Substitutions in a nanobody designed against a putative MarR family regulator

The target is a putative MarR family transcriptional regulator from Bifidobacterium: MDVKEVIDRSYDVWFGMNHFYEEWAKSHGMTDNTLMIFYVISSIGPDVTPRMIIDKLHLPKQTVTSTLNVMEGKGYITRETSPHSGREKVIRLTDYGQGISDSVLAQLYEMESGAYSQLSPEERDEFTRINQKLLDLLHLD

The starting nanobody, numbered sequentially along its chain, is: QLQLVESGGGLVQAGGSMRLSCAASRNIDYMIVGWHRQAPGKQRELVAKIFRQNPTYADSVKGRFTISRDNTKNTVYLQMNSLKVEDTAVYYCAADDAVSKQQYWGQGTQVTVSS

The two are predicted to dock like this:
């Protein structure tokens, strides 16, 4: 397969995956940005700052800020004073938000595990290796 | 099959600190892992639980106890500070598969807080 064909097919897969996750999140009552913020908080927490979320997701500051505002308005999160800095508040899940987060992230894991487990161990290893290699190559230029 | 092994219990004076460990025989990242305790003559009660890095605490221990995990060791910790005589109990580690609802328990470790 030549380089142009690999690039073209990779875009098709990328678009398909983005659409799938947008629809999956919507079917669970949220945007993909909200889902990914729940994921980041549960991965890094506690004491997650908006800057940590921006850095992890590689999303524009305004996108993260507006999503956090919506989540706060829905009662999913609070913003609390950081013991390390008076300038940036930490994001914490409310009891209500944590219930939603834990439920949707468990369902996300079930869905993804169902798909990845149908790959052979060798396919899973090659998938992670090739994606990391490409990312590294892109950064060298 | 999942095995859970508690350690770190023992005798401590009121106001002291103690750290419990719960070592799992396999990966527990997407399990709800927690600590329950049972004092003599009392029902077993939830103390703290953690799903990924999202902790939940019983009101009686908020601000004094901290649950945490080390994913590289498949281990969950309960750091207990400002211990009170009322904290005396057998502490059990439990893990729930959030999807299948399968539940696993350790054998317990005794914590005794003396005045």
């Amino acid at each position: 397969m030549d380089v142009k064909e690999v690039i073209d097919r990779s875009y098709d897969v990328w678009f398909g995956m983005n659409h799938f996750y947008e629809e999956w999140a919507k079917s669970h009552g949220m945007t993909d940005n909200t889902l990914m913020i729940f994921y980041v908080i549960s991965s890094i927490g506690p004491d997650v700052t908006p800057r940590m979320i921006i850095d992890k997701l590689h999303l524009p500051k305004q996108t993260v800020t507006s999503t956090l505002n919506v989540m706060e308005g829905k009662g999913y999160i609070t913003r609390e004073t950081s013991p390390h800095s008076g300038r940036e508040k930490v994001i914490r899940l409310t009891d209500y938000g944590q219930g939603i987060s834990d439920s949707v992230l468990a369902q996300l894991y079930e869905m993804e595990s169902g798909a990845y487990s149908q790959l052979s161990p060798e396919e899973r290893d090659e998938f992670t290796r090739i994606n990391q290699k490409l990312l590294d190559l892109l950064h060298l230029d | 099959q999942l095995q859970l092994v508690e350690s770190g219990g023992g005798l401590v004076q009121a106001g002291g600190s103690m750290r419990l460990s719960c070592a799992a025989s396999r990966n527990i990242d997407y399990m709800i892992v927690g600590w329950h305790r049972q004092a003599p003559g009392k029902q077993r009660e939830l103390v703290a639980k953690i799903f990924r890095q999202n902790p939940t605490y019983a009101d009686s221990v908020k601000g004094r106890f901290t649950i945490s995990r080390d994913n590289t060791k498949n281990t969950v910790y309960l750091q207990m500070n400002s211990l009170k005589v009322e904290d005396t109990a057998v502490y059990y580690c439990a893990a729930d598969d959030a999807v299948s609802k399968q539940q696993y328990w350790g054998q317990g470790t005794q914590v005794t807080v003396s005045s």

All structures and binding outcomes described here are computed, and none comes from an experiment.

What happens with A to L at position 98, in the binder's CDR3, where the alanine only grazes target A106? Predicted binding is about the same, so the starting design remains the reference, the best design so far on which each step is built. The leucine rests more fully against target A106, but that added hydrophobic contact makes no clear difference here.

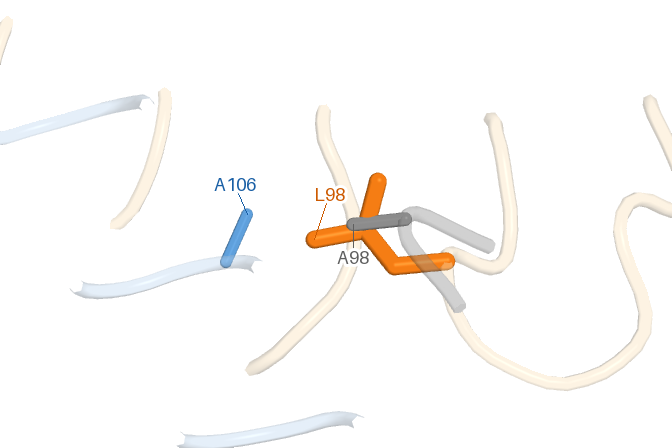
A to L at position 98 beside target A106, with the old binder laid onto the new pose, the old side chain gray, the new one orange and the target residue blue. The close-ups each come from a single predicted structure, whose polar contacts are dashed; the text counts only contacts that most of the models share.

What about I to V at position 32 in CDR1 together with D to Y at position 96 in CDR3, where neither original residue has a steady contact with the target? The pair is predicted to weaken binding and is dropped. The new residues make no steady contact either. The cost may lie in how the binder supports its loops, and it cannot be assigned to either substitution.

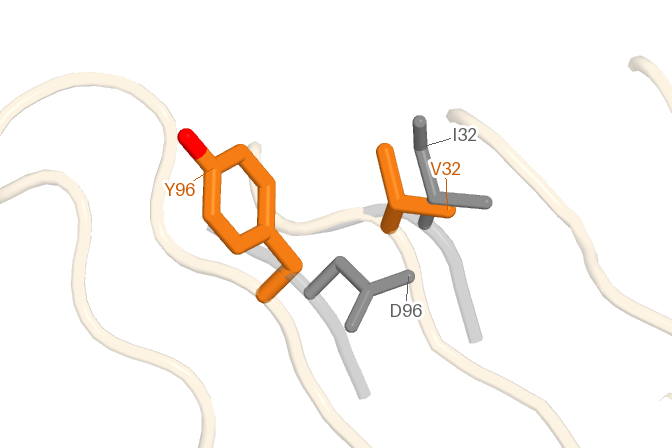
I to V at position 32 and D to Y at position 96, with no target residue close enough to draw.

How does the binder respond to F to N at position 51, a CDR2 site whose ring lies against target D102 and A106? This is predicted to weaken binding greatly, and F51 stays. The variant cannot be placed reliably on the target. A small polar amide probably cannot replace the broad surface that phenylalanine lays against the target helix.

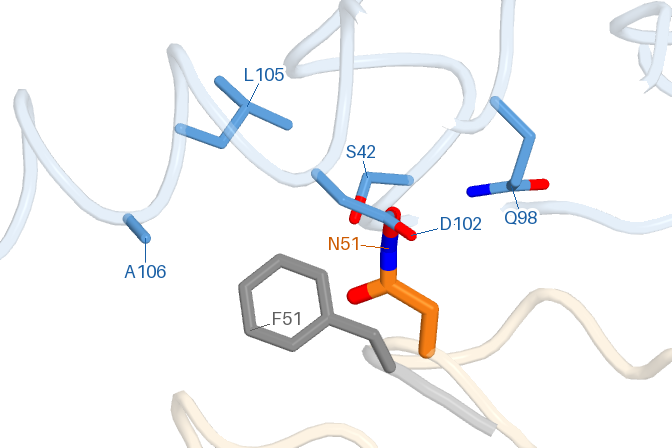
F to N at position 51, with target S42, Q98, D102, L105 and A106.

And F to H at position 51, which offers a different ring to target D102 and A106? Binding is again predicted to weaken sharply, leaving the reference unchanged. No dependable bound arrangement emerges. Histidine is smaller and more polar than phenylalanine, which suggests that a flat ring alone is not enough.

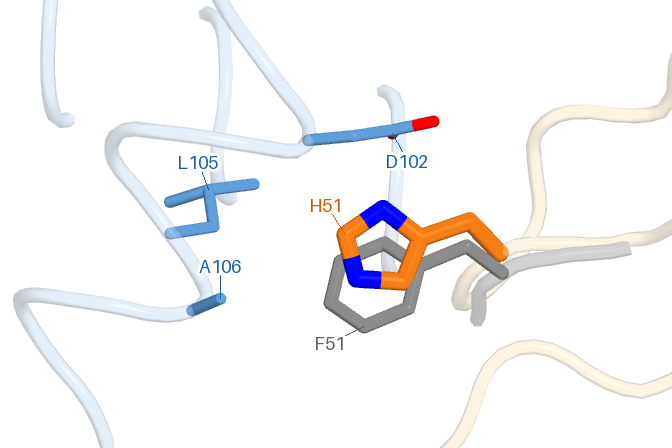
F to H at position 51, laid onto the earlier design's pose, with target D102, L105 and A106.

What follows from R to L at position 52 in CDR2, where the arginine lies along target Y39, S42 and S43 and hydrogen bonds to S42? The substitution is predicted to weaken binding and is not kept. Leucine touches only target S42, and although binder N54 gains a hydrogen bond to that serine, this apparently does not make up for the arginine's reach and polar tip.

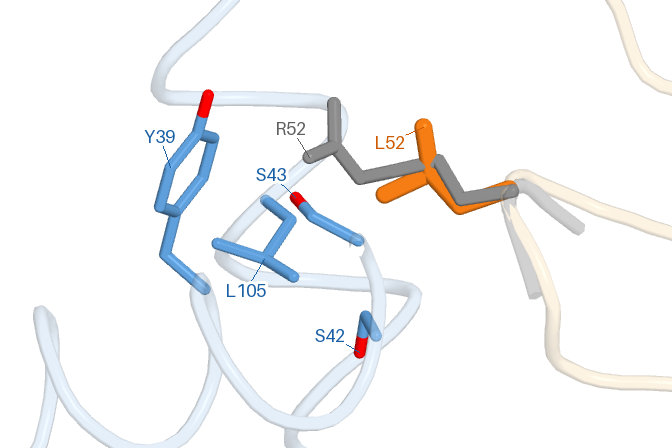
R to L at position 52, with target Y39, S42, S43 and L105.

What does T to N at position 56 do, given that this CDR2 threonine hydrogen bonds to target Q98? It is predicted to strengthen binding, and the variant becomes the reference. The asparagine bonds to target D95 instead, while binder N54 gains contact with target L93. The amide reaches farther than the threonine hydroxyl, which probably lets it donate a hydrogen bond to the aspartate.

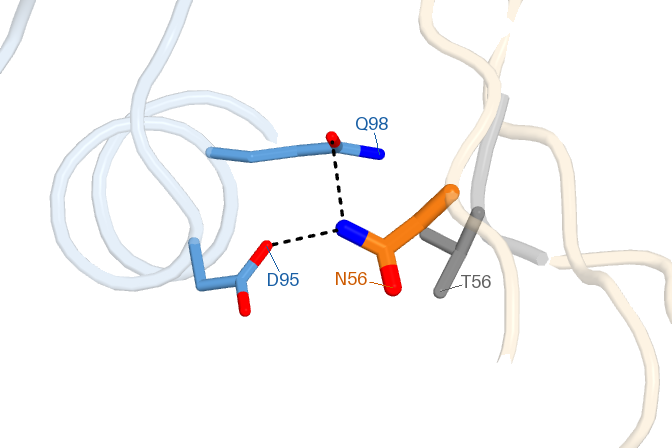
T to N at position 56, with target D95 and Q98.

How do Q to Y at position 53 and N to H at position 56 fare together? In the reference, binder Q53 touches target S42 and G45 and shares a backbone-to-backbone hydrogen bond with S42, while binder N56 bonds to target D95. This step is predicted to weaken binding greatly and is discarded. The tyrosine keeps the backbone bond and spreads across target S42, S43, I44 and G45, but the histidine only brushes target D95 and Q98. Losing the bond to D95 may outweigh the wider packing, though the two effects are not separated.

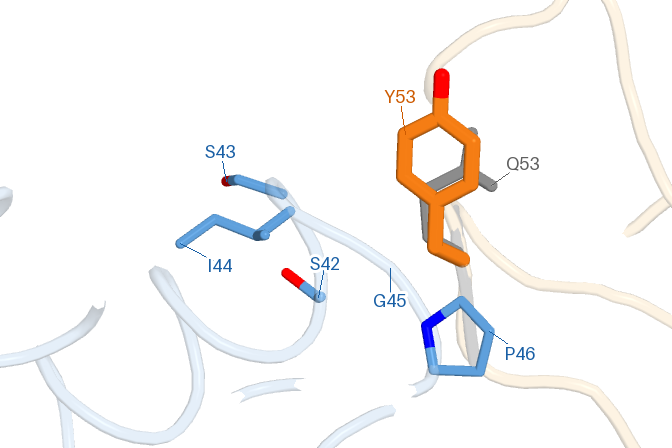
Q to Y at position 53, with target S42, S43, I44, G45 and P46.

What comes of P to L at position 55, a CDR2 proline in only glancing contact with target Q98? The prediction is for much weaker binding, so the proline is retained. There is no trustworthy pose from which to read new contacts. Proline restricts the backbone, and it may hold the loop in a shape that presents its neighbours to the target.

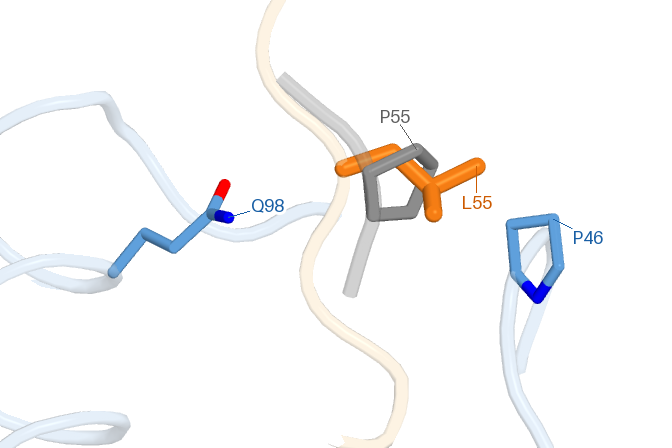
P to L at position 55, laid onto the earlier design's pose, with target P46 and Q98.

What if Y to F at position 30 accompanies Q to Y at position 53? Binder Y30, in CDR1, rests on target Y109, and binder Q53 meets target S42 and G45. The combination is predicted to weaken binding, and neither substitution is carried forward. The phenylalanine still meets target Y109, while the new tyrosine keeps the backbone bond to target S42 but packs only against S43. Tyrosine at position 53 has now appeared in two unfavorable pairs, which casts suspicion on it without isolating its effect.

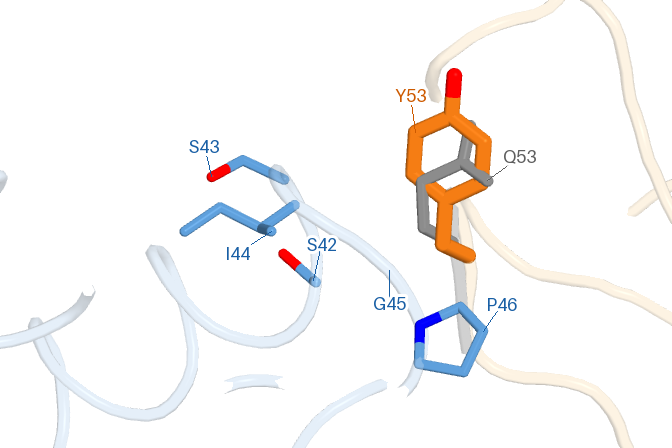
Q to Y at position 53, shown with target residues S42 through P46.

Where does F to R at position 51 lead, when the ring in the current reference covers target D102, L105 and A106? It is predicted to weaken binding severely, and F51 is kept. The model finds no convincing placement for the variant. Arginine could in principle pair with target D102, but the asparagine, histidine and arginine results together point to a need for nonpolar packing.

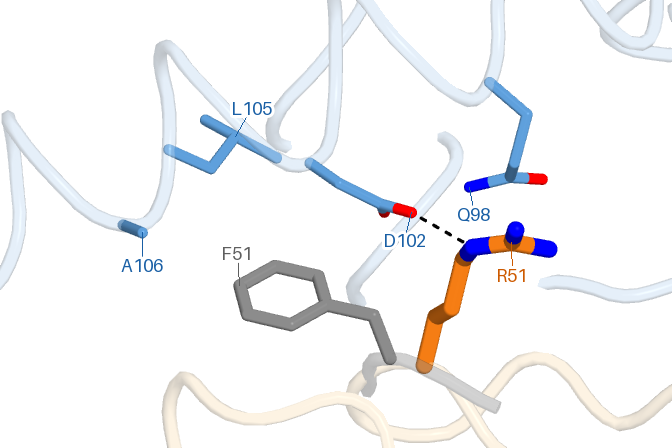
F to R at position 51, with target Q98, D102, L105 and A106.

What is the effect of D to E at position 29, a CDR1 residue with no steady target contact? Binding is predicted to strengthen, and E29 joins N56 in the reference. The glutamate has the same charge on a longer side chain and also makes no steady contact, so the contacts do not explain the gain.

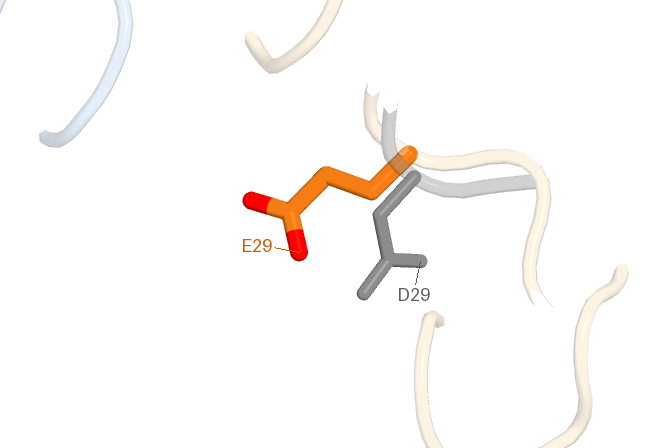
D to E at position 29, with no target residue near enough to show.

How about D to N at position 97, a CDR3 residue that likewise lacks a lasting contact with the target? Predicted binding is essentially unchanged, and the reference keeps D97. The asparagine forms no lasting contact either, and removing this negative charge seems to matter little by itself.

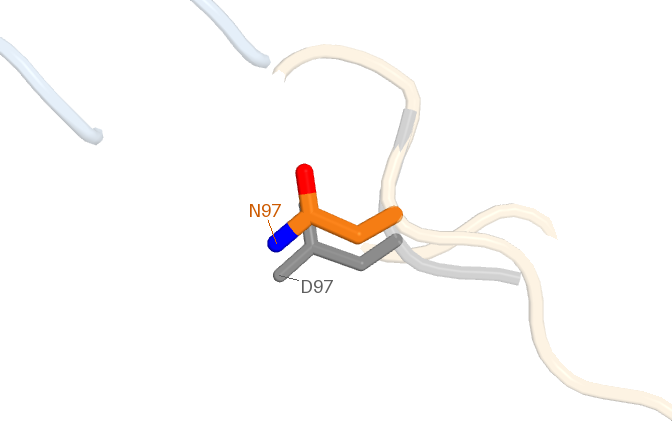
D to N at position 97, with no target residue within drawing distance.

What happens with V to R at position 99 in CDR3, where the valine sits against target A106, Q107 and E110? The substitution is predicted to weaken binding and is set aside. Arginine retains only the contact with target E110, while binder I32 comes to touch target D102. The compact valine probably fits this helix surface better, and placing a positive charge near the glutamate does not appear to compensate.

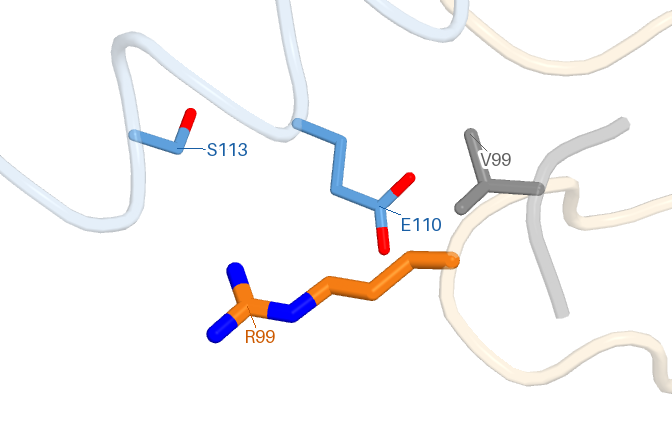
V to R at position 99, with the old binder laid onto the new pose, beside target E110 and S113.

How does R to H at position 52 turn out, replacing the arginine that spans target Y39, S42 and S43 and bonds to S42? A large weakening of binding is predicted, so R52 stays. The variant has no reliable pose. Like leucine, histidine is shorter than arginine and lacks its guanidinium group, so it probably cannot reproduce the same mix of packing and hydrogen bonding.

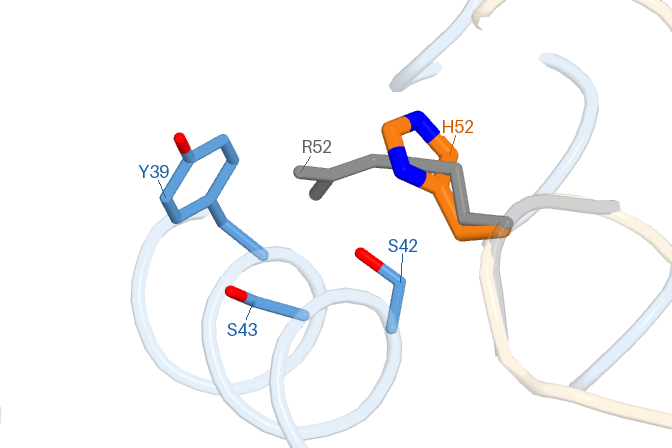
R to H at position 52, laid onto the earlier design's pose, with target Y39, S42 and S43.

What does N to T at position 56 do, restoring the starting residue where the asparagine now bonds to both target D95 and Q98? The reversal is predicted to weaken binding, and N56 remains. Threonine holds only the bond to target Q98, although binder R52 gains one to the backbone of target Y39. This agrees with the earlier step in the opposite direction and supports the inference that reaching target D95 is useful.

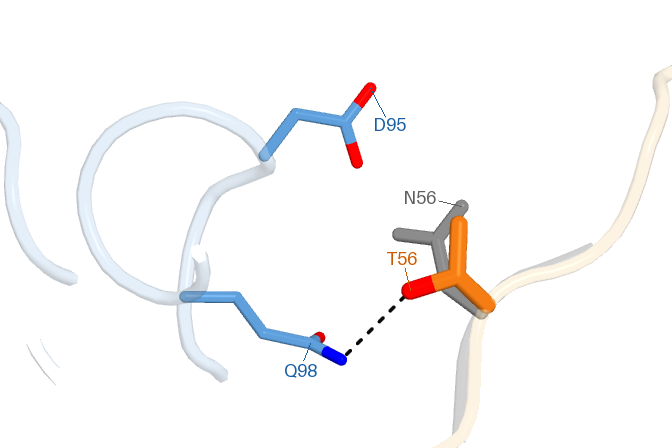
N to T at position 56, with target D95 and Q98.

What comes of combining D to N at position 97 with A to L at position 98? The aspartate has no steady target contact, and the alanine only skims target A106. Together the substitutions are predicted to strengthen binding, and both enter the reference. Binder N97 still makes no steady contact, but binder L98 lies against target D102 and A106, and binder R52 gains a hydrogen bond to the backbone of target Y39. Each substitution was about neutral alone, so the asparagine may help the leucine settle against the helix. However, leucine alone was tried only in the starting design, so the intervening changes may also contribute.

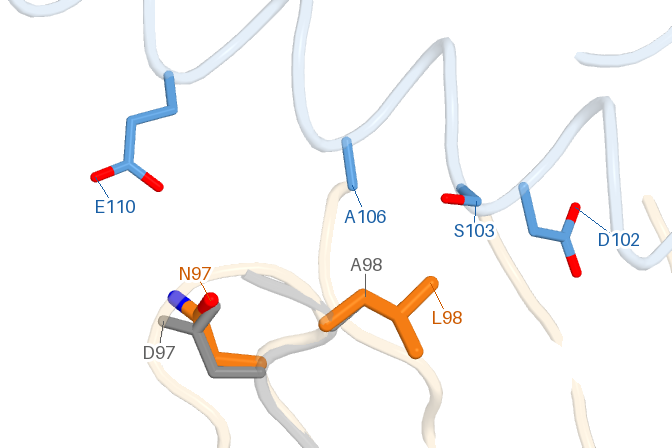
A to L at position 98 and D to N at position 97, with target D102, S103, A106 and E110.

Which design comes out best overall? It carries D to E at position 29, T to N at position 56, D to N at position 97 and A to L at position 98. Its interface is modelled with confidence, and it is predicted to bind far more strongly than the starting design.

Its sequence is: QLQLVESGGGLVQAGGSMRLSCAASRNIEYMIVGWHRQAPGKQRELVAKIFRQNPNYADSVKGRFTISRDNTKNTVYLQMNSLKVEDTAVYYCAADNLVSKQQYWGQGTQVTVSS

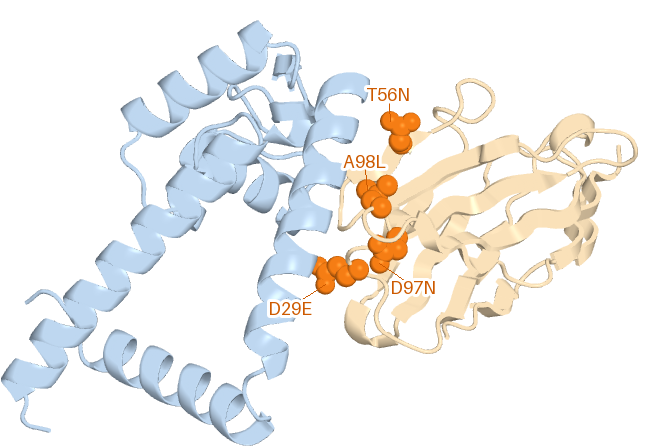
The whole final complex, with the target pale blue, the binder pale orange and the side chains that differ from the start shown as orange spheres.

What, then, does this target want from a binder? The predictions favor an interface carried mainly by CDR2. They prefer a nonpolar aromatic ring at binder position 51 against target D102, L105 and A106, and a long, hydrogen-bonding arginine at position 52 along target Y39, S42 and S43. Proline is favored at binder position 55, plausibly for loop shape, and asparagine at position 56, where it reaches target D95 and Q98. Binder Q53 supplies a backbone bond to target S42, and binder N54, which was never varied, bonds to target Q98 and D102.

Around that core, the favored design sets binder Y30 against target Y109 and places the aliphatic L98 and V99 of CDR3 on the target helix around A106, with the leucine accompanied by binder N97. Glutamate is preferred at binder position 29 for reasons the contacts do not reveal. The predictions argue against polar or charged replacements at binder position 51, shorter side chains at 52, leucine at 55 and arginine at 99. They also give reason for caution with tyrosine at 53 and with changes at 32 and 96, though these were tried only in pairs.